# Fitting a nanobody to an SCP2 sterol-binding domain

A helix-borne tryptophan is the landmark of this site on the target, an SCP2 sterol-binding domain-containing protein from Alphaproteobacteria. The binder is a 118-residue nanobody, numbered sequentially rather than by an antibody scheme. All structures and changes in binding described here are computed, not measured.

Target: MLERLPDLVNGNAVLVRRGRHLSTTFLVEAGPRAWLVHVHEGRITSVEPGPFRMASWSFALRGTAEGWAKFWQPVPPPYYQDLFGLLRQGELRFEGDLLPLWANIVYVKGVMGALRGNRGEP

Starting binder: QVKLEESGGGLVQAGGSLRLSCAASGRTSDIDLTGWFRQTPGKERELVAAIIGIGDSAHYADSVKGRFTISRDNAKSTVYLQMNSLKPEDTAVYYCAAYVDNSDYIYWGPGTQVTVSS

In the starting model, binder Leu33, Leu47, Ala50, Ile52 and Tyr99 are among the side chains gathered around target Trp102. Binder Asp32 and Asp101 form salt bridges with target Arg88 while lying close to the like charge of target Asp82. Each step makes one or more swaps in the baseline, the best design so far.

## Step 1: T34N/A97G

The predicted change in binding for T34N/A97G is an increase. Binder Thr34 in CDR1 has a backbone hydrogen bond to target Trp102, and Ala97 in CDR3 rests against that ring. Neither replacement keeps a steady target contact. Some packing is lost elsewhere, while binder framework Glu44 gains a hydrogen bond to target His21. These contacts do not readily explain the gain. Both swaps enter the baseline.

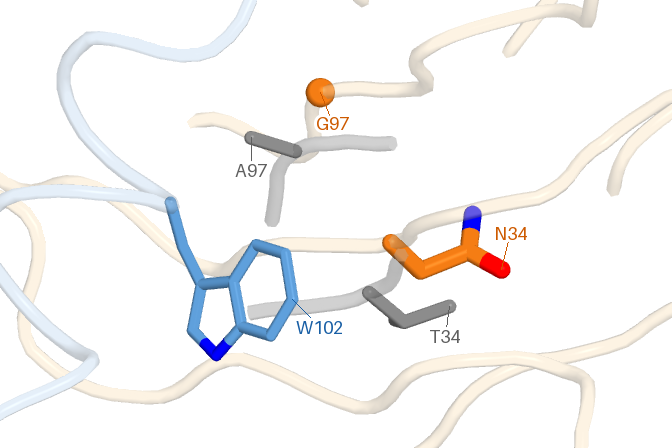
T34N/A97G beside target Trp102, with old side chains in gray, new ones in orange and the target in blue. Here and below, any dashes link polar atoms that lie close in one sampled model; only those that persist from model to model count as bonds in the text.

## Step 2: D32Y/Y99H/D104G

In predicted binding, D32Y/Y99H/D104G falls far below the baseline. The binder gives up the Asp32 charge that pairs with target Arg88, and the Tyr99 side chain that hydrogen-bonds to target Asp82 and Lys109. Glycine replaces CDR3 Asp104, which has a backbone hydrogen bond to target Arg18. No reliable pose emerges, so the damage cannot be traced to one swap.

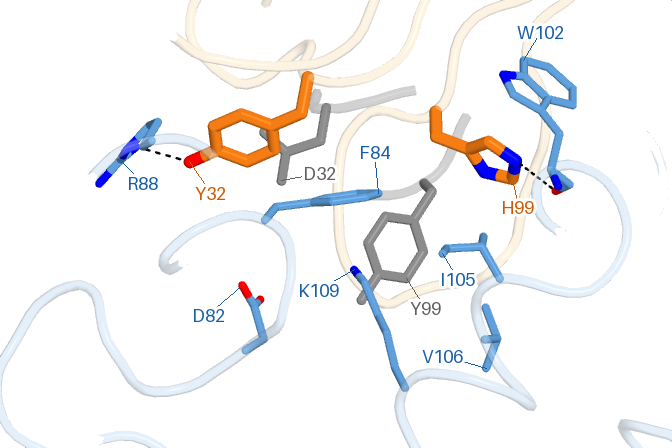
Y99H and D32Y with target Asp82, Phe84, Arg88 and Lys109.

## Step 3: D32V/L33K

The D32V/L33K form is predicted to grip the target far less tightly. In the baseline, binder Leu33 nestles among target Phe84, Trp102 and Ile105. Lysine would bring a charge into that oily patch, and valine at binder position 32 cannot form a salt bridge. Either could be costly, though the variant's placement is too uncertain to tell.

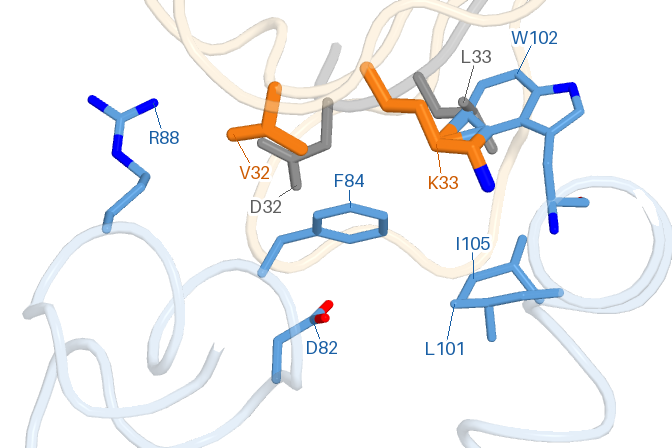
D32V/L33K with target Phe84, Arg88, Trp102 and Ile105.

## Step 4: D32P/D104R

For D32P/D104R, modelled binding is much weaker than the baseline's. Proline removes a CDR1 acid facing target Arg88 and restricts the backbone, while arginine reverses a CDR3 charge near target Arg18. Lost attraction and new repulsion are plausible causes, but there is no dependable structure to check them against.

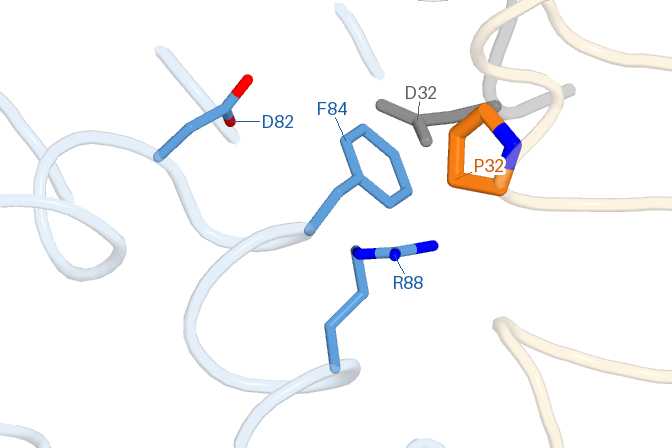
D32P with target Asp82, Phe84 and Arg88.

## Step 5: L33V/Y99F

The computed binding change for L33V/Y99F is a large decrease. Valine has less reach than binder Leu33 toward the target's hydrophobic patch. Phenylalanine keeps the ring of binder Tyr99 but lacks the hydroxyl that bonds to target Asp82 and Lys109. Although both swaps look conservative, together they leave the binder without a convincing pose.

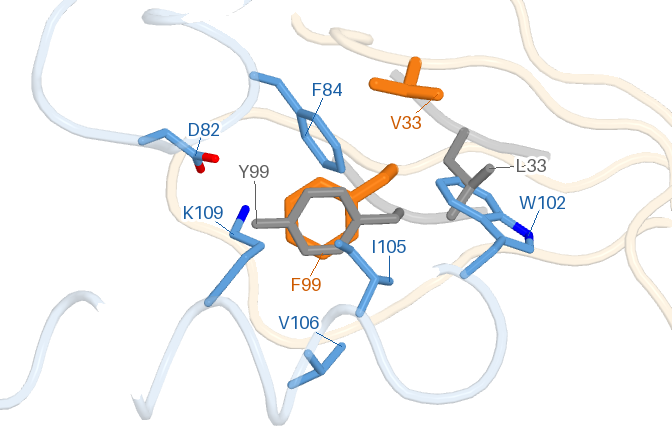
L33V/Y99F with target Asp82, Phe84, Trp102 and Lys109.

## Step 6: I52L

The I52L variant outperforms the baseline in predicted binding. This CDR2 residue lies against target Phe84 and Trp102 both before and after, and binder Glu44 loses its hydrogen bond to target His21, so the contacts offer no clear reason. Moving the side-chain branch one carbon outward may improve the fit against the rings. Leu52 is carried forward.

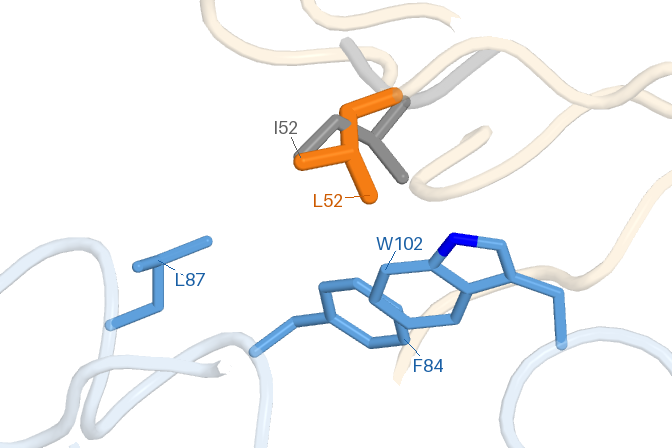
I52L with target Phe84, Leu87 and Trp102.

## Step 7: L52I/N102D

The L52I/N102D form is expected to hold the target much less tightly. Binder residue 52 leaves target Phe84 and Trp102 for Leu87 and Phe94. In CDR3, Asn102 hydrogen-bonds to target Gln81 and Asp82, whereas the aspartate only grazes target Lys109. Since earlier baselines accommodate Ile52, suspicion falls on placing another acid near target Asp82, though that swap is not tested alone.

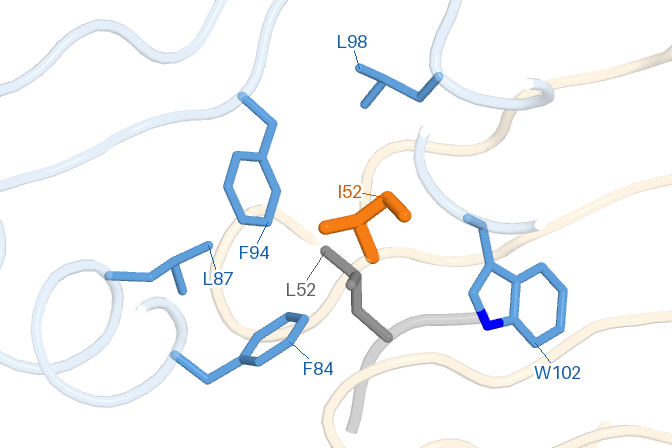
L52I with target Phe84, Leu87, Phe94 and Trp102.

## Step 8: L33Q/D101L

With L33Q/D101L, predicted binding is far weaker than the baseline's. Binder Gln33 touches target Phe84 and Trp102 but loses leucine's contact with Ile105. Binder Leu101 lies along target Asp82, Phe84 and Gly85, with no salt bridge to Arg88. The new packing and reduced crowding of acids apparently fail to offset a lost ion pair and a polar amide in a hydrophobic patch.

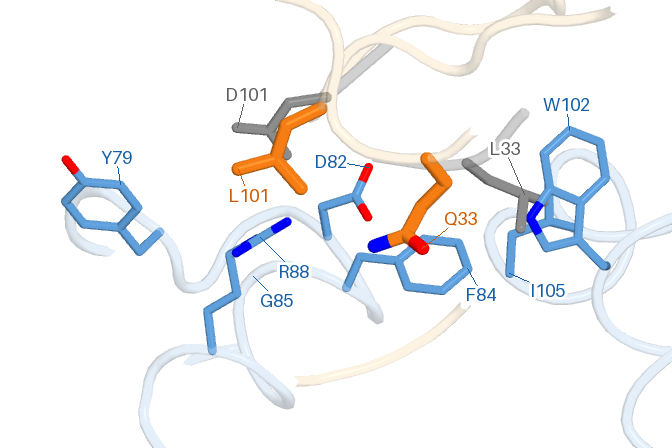
L33Q/D101L with target Asp82, Phe84, Arg88, Trp102 and Ile105.

## Step 9: A50G/S103M

The modelled effect of A50G/S103M on binding is a decrease. The methyl group of CDR2 Ala50 rests on target Trp102, which glycine scarcely reaches, and binder His59 loses its hydrogen bond to the same tryptophan. In CDR3, Met103 keeps serine's backbone hydrogen bond to target Lys109. Looser contact around the tryptophan is a likely cost, although the methionine may contribute.

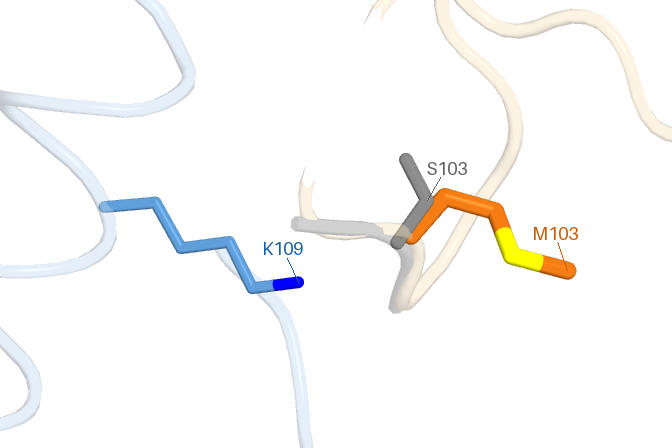
S103M beside target Lys109.

## Step 10: A50Y/Y99T/N102T

A50Y/Y99T/N102T underperforms the baseline in computed binding. The binder adopts a different pose, with Tyr50 against target Leu98 and Trp102. Binder Thr99 also meets the tryptophan but lacks tyrosine's hydrogen bonds to target Asp82 and Lys109, and binder Thr102 loses asparagine's bonds to target Gln81 and Asp82. The added ring seems not to compensate for dismantling this polar network.

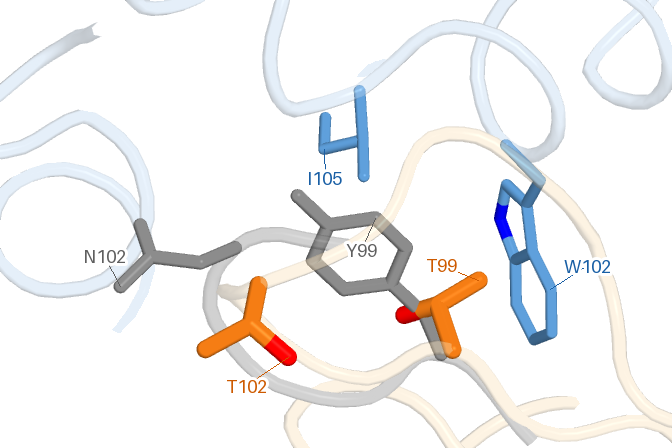
Y99T and N102T with target Trp102 and Ile105, the old binder overlaid on the new pose.

## Step 11: I106A

The I106A form has a far looser predicted grip on the target. Binder Ile106, late in CDR3, leans on target Val106 in the baseline, and trimming it to alanine leaves no trustworthy pose. This lone swap suggests that hydrophobic bulk matters here, either for touching the target or for supporting the loop.

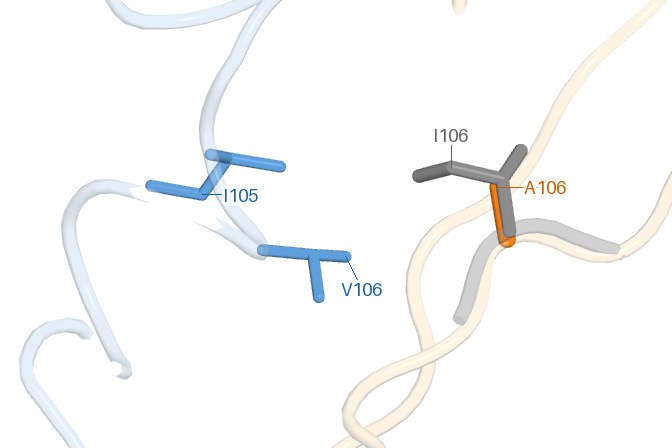
I106A with target Ile105 and Val106, the variant overlaid on the earlier design's pose.

## Step 12: L33I/I54Y

Binding computed for L33I/I54Y is much weaker than for the baseline. Binder Ile33 meets target Phe84 and Trp102 but no longer Ile105. In CDR2, Tyr54 keeps the packing against target Leu87 and Arg88 and adds a hydrogen bond to the arginine. Meanwhile, binder Tyr99 and Ile106 lose packing against target Asp82 and Val106, respectively. A disturbed fit may outweigh the extra bond.

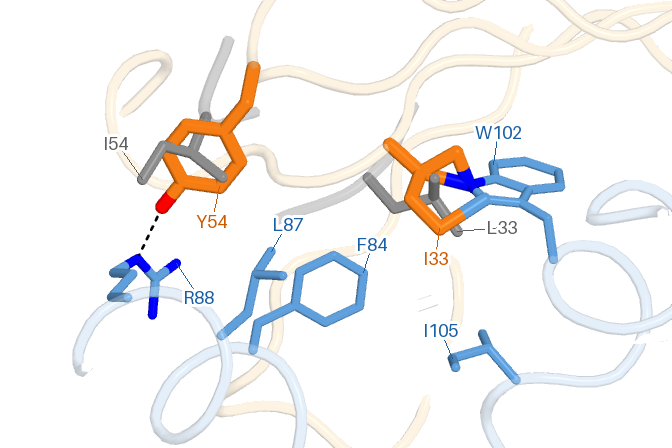
L33I/I54Y with target Phe84, Leu87, Arg88, Trp102 and Ile105.

## Step 13: I54D/I106T

For I54D/I106T, the predicted change is a steep drop in binding. Baseline Ile54 covers target Leu87 and Arg88, and binder Ile106 meets target Val106. Aspartate might pair with the arginine but is a poor neighbor for leucine, and threonine is smaller and more polar than isoleucine. Lost hydrophobic contact is a reasonable guess, as the variant cannot be placed reliably.

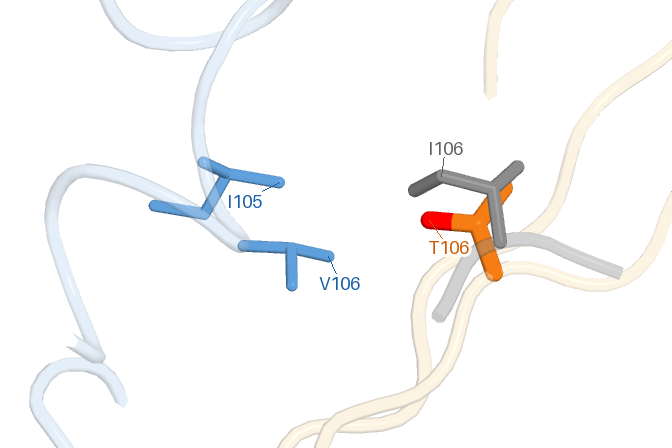
I106T with target Ile105 and Val106, the variant overlaid on the earlier design's pose.

## Step 14: D101E

D101E roughly parallels the baseline in predicted binding. The longer CDR3 acid keeps the salt bridge to target Arg88 and rests against target Asp82, whose close like-charge encounters with binder positions 32 and 101 disappear. That apparent relief brings no clear benefit, and the baseline keeps Asp101.

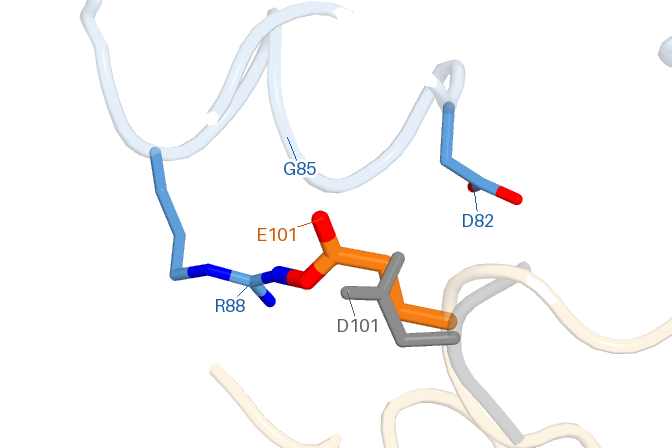
D101E with target Asp82, Gly85 and Arg88.

## Step 15: S103G/D104W/Y105H

The S103G/D104W/Y105H form is modelled as gripping far less tightly. Binder Gly103 loses the backbone hydrogen bond to target Lys109, and His105 loses tyrosine's faint touch on target Val106. Binder Trp104 replaces a loosely engaged aspartate, bonding to target Asp82 and pressing against Val106 and Lys109. The pose shifts, however, and binder Leu52 parts from target Phe84, suggesting that the new CDR3 contacts come at the expense of CDR2.

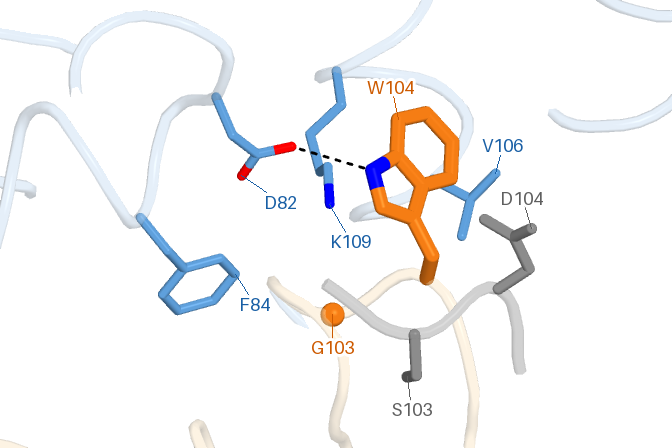
D104W and S103G with target Asp82, Phe84, Val106 and Lys109, the old binder overlaid on the new pose.

## Step 16: N34V/G53F/D101E

For N34V/G53F/D101E, predicted binding is stronger than the baseline's. Binder Glu101 retains the salt bridge to target Arg88, lies against Asp82 and Phe84, and hydrogen-bonds to the backbone of Gly85. Binder positions 34 and 53 make no lasting target contact before or after. Since D101E alone is about neutral, Val34 or Phe53 may help by shaping the loops, but their separate roles are unresolved. All three swaps join the baseline.

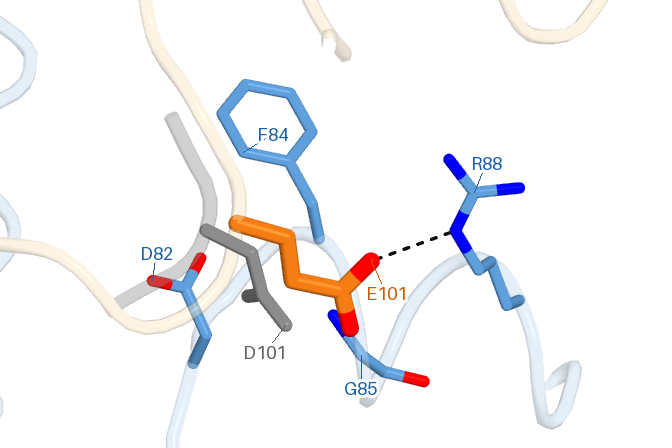
D101E with target Asp82, Phe84, Gly85 and Arg88.

## Step 17: I54L/E101D

The computed change in binding for I54L/E101D is essentially none. Binder Leu54 covers target Leu87 and Arg88 as isoleucine does. Binder Asp101 loses the bond to target Gly85 and again sits near the charge of Asp82, but keeps the Arg88 salt bridge. Charge may therefore matter more here than length. The baseline stands.

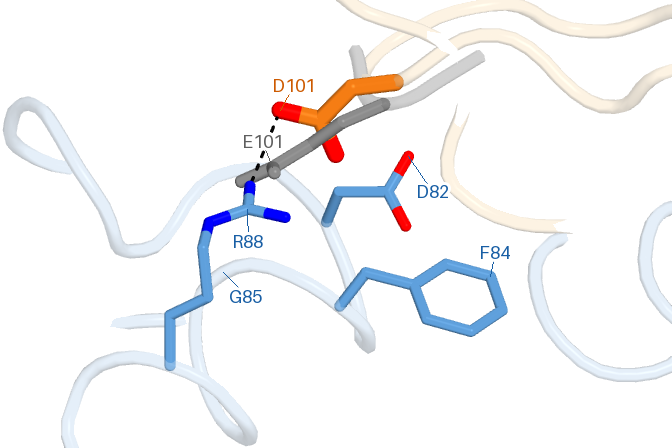
E101D with target Asp82, Phe84, Gly85 and Arg88.

## Step 18: I54E/Y99F/N102H

I54E/Y99F/N102H trails the baseline in modelled binding. Binder Glu54 touches target Leu87 but forms no ion pair with Arg88. Binder Phe99 stays against target Ile105 and Val106 without the hydrogen bonds to Asp82 and Lys109. Binder His102 keeps the backbone bond to target Asp82 and adds a bond to Gln81. The missing hydroxyl and the acid beside a leucine are both plausible costs.

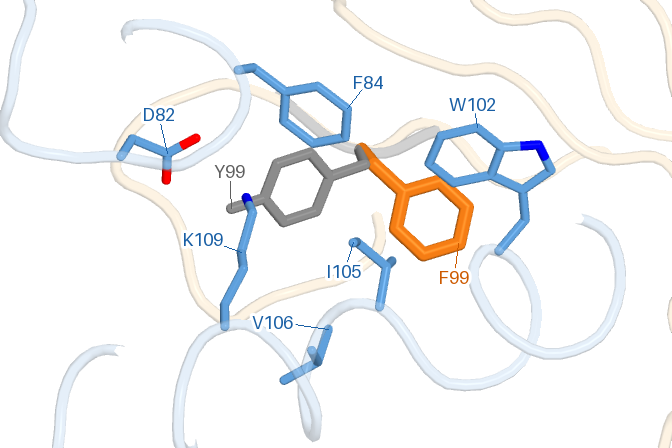
Y99F with target Asp82, Phe84, Ile105, Val106 and Lys109.

## Step 19: L52I/E101D

The L52I/E101D form is predicted to hold the target about as tightly as the baseline. Binder Ile52 keeps target Phe84 and Trp102 but loses Leu87, while binder Asp101 gives up the bond to target Gly85 and preserves the Arg88 salt bridge. Leucine's earlier advantage thus seems to depend on its surroundings. Neither swap is kept.

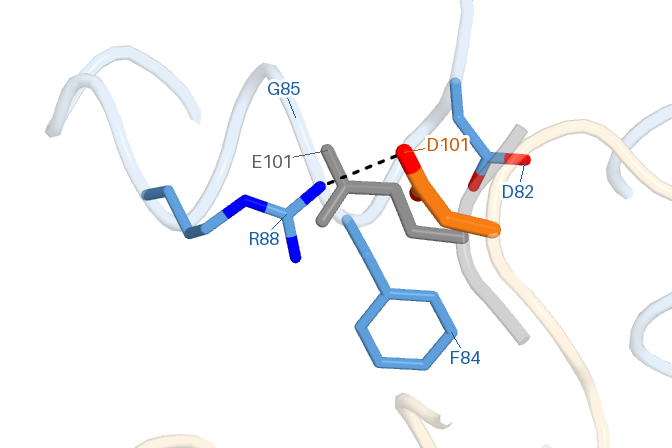
E101D beside target Asp82, Phe84, Gly85 and Arg88.

## The resulting design: T34V/I52L/G53F/A97G/D101E

The best design overall is the baseline set in step 16, whose predicted binding is far better than the starting binder's. Its interface is modelled with confidence.

Final binder: QVKLEESGGGLVQAGGSLRLSCAASGRTSDIDLVGWFRQTPGKERELVAAILFIGDSAHYADSVKGRFTISRDNAKSTVYLQMNSLKPEDTAVYYCGAYVENSDYIYWGPGTQVTVSS

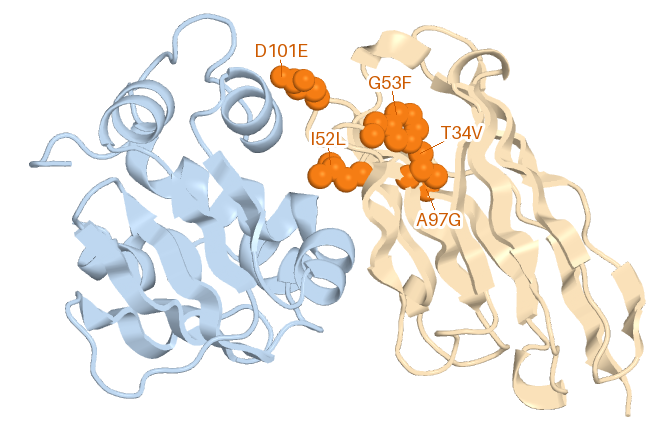
The whole final complex, with the target in pale blue, the binder in pale orange and side chains that differ from the start as orange spheres.

## What this target wants from a binder

The predictions favor closely fitted nonpolar side chains around target Trp102 and Phe84, supplied by binder Leu33, framework Leu47, Ala50 and Leu52, with isoleucine sometimes tolerated at 52. At the edges, they favor isoleucine or leucine at binder position 54 against target Leu87 and Arg88, and binder Ile106 against target Val106.

Among polar contacts, they favor binder Tyr99, whose ring packs while its hydroxyl links target Asp82 and Lys109. Target Arg88 is best served by binder Asp32 and either acid at position 101. Binder Asn102, Ser103 and Asp104 complete the network with backbone bonds to target Asp82 and Lys109 and a salt bridge to that lysine. Binder Val34, Phe53 and Gly97 belong to favored combinations despite making no steady target contact.

The predictions disfavor shrinking binder Ile106, the only loss tied to a single swap. With less certainty, because the swaps come in groups, they argue against replacing binder Asp32, Leu33 or Tyr99, removing the charge at 101, placing acids at 54 or 102, and adding large rings at 50, 54 or 104. An added contact is a poor guide to predicted binding when the existing fit suffers.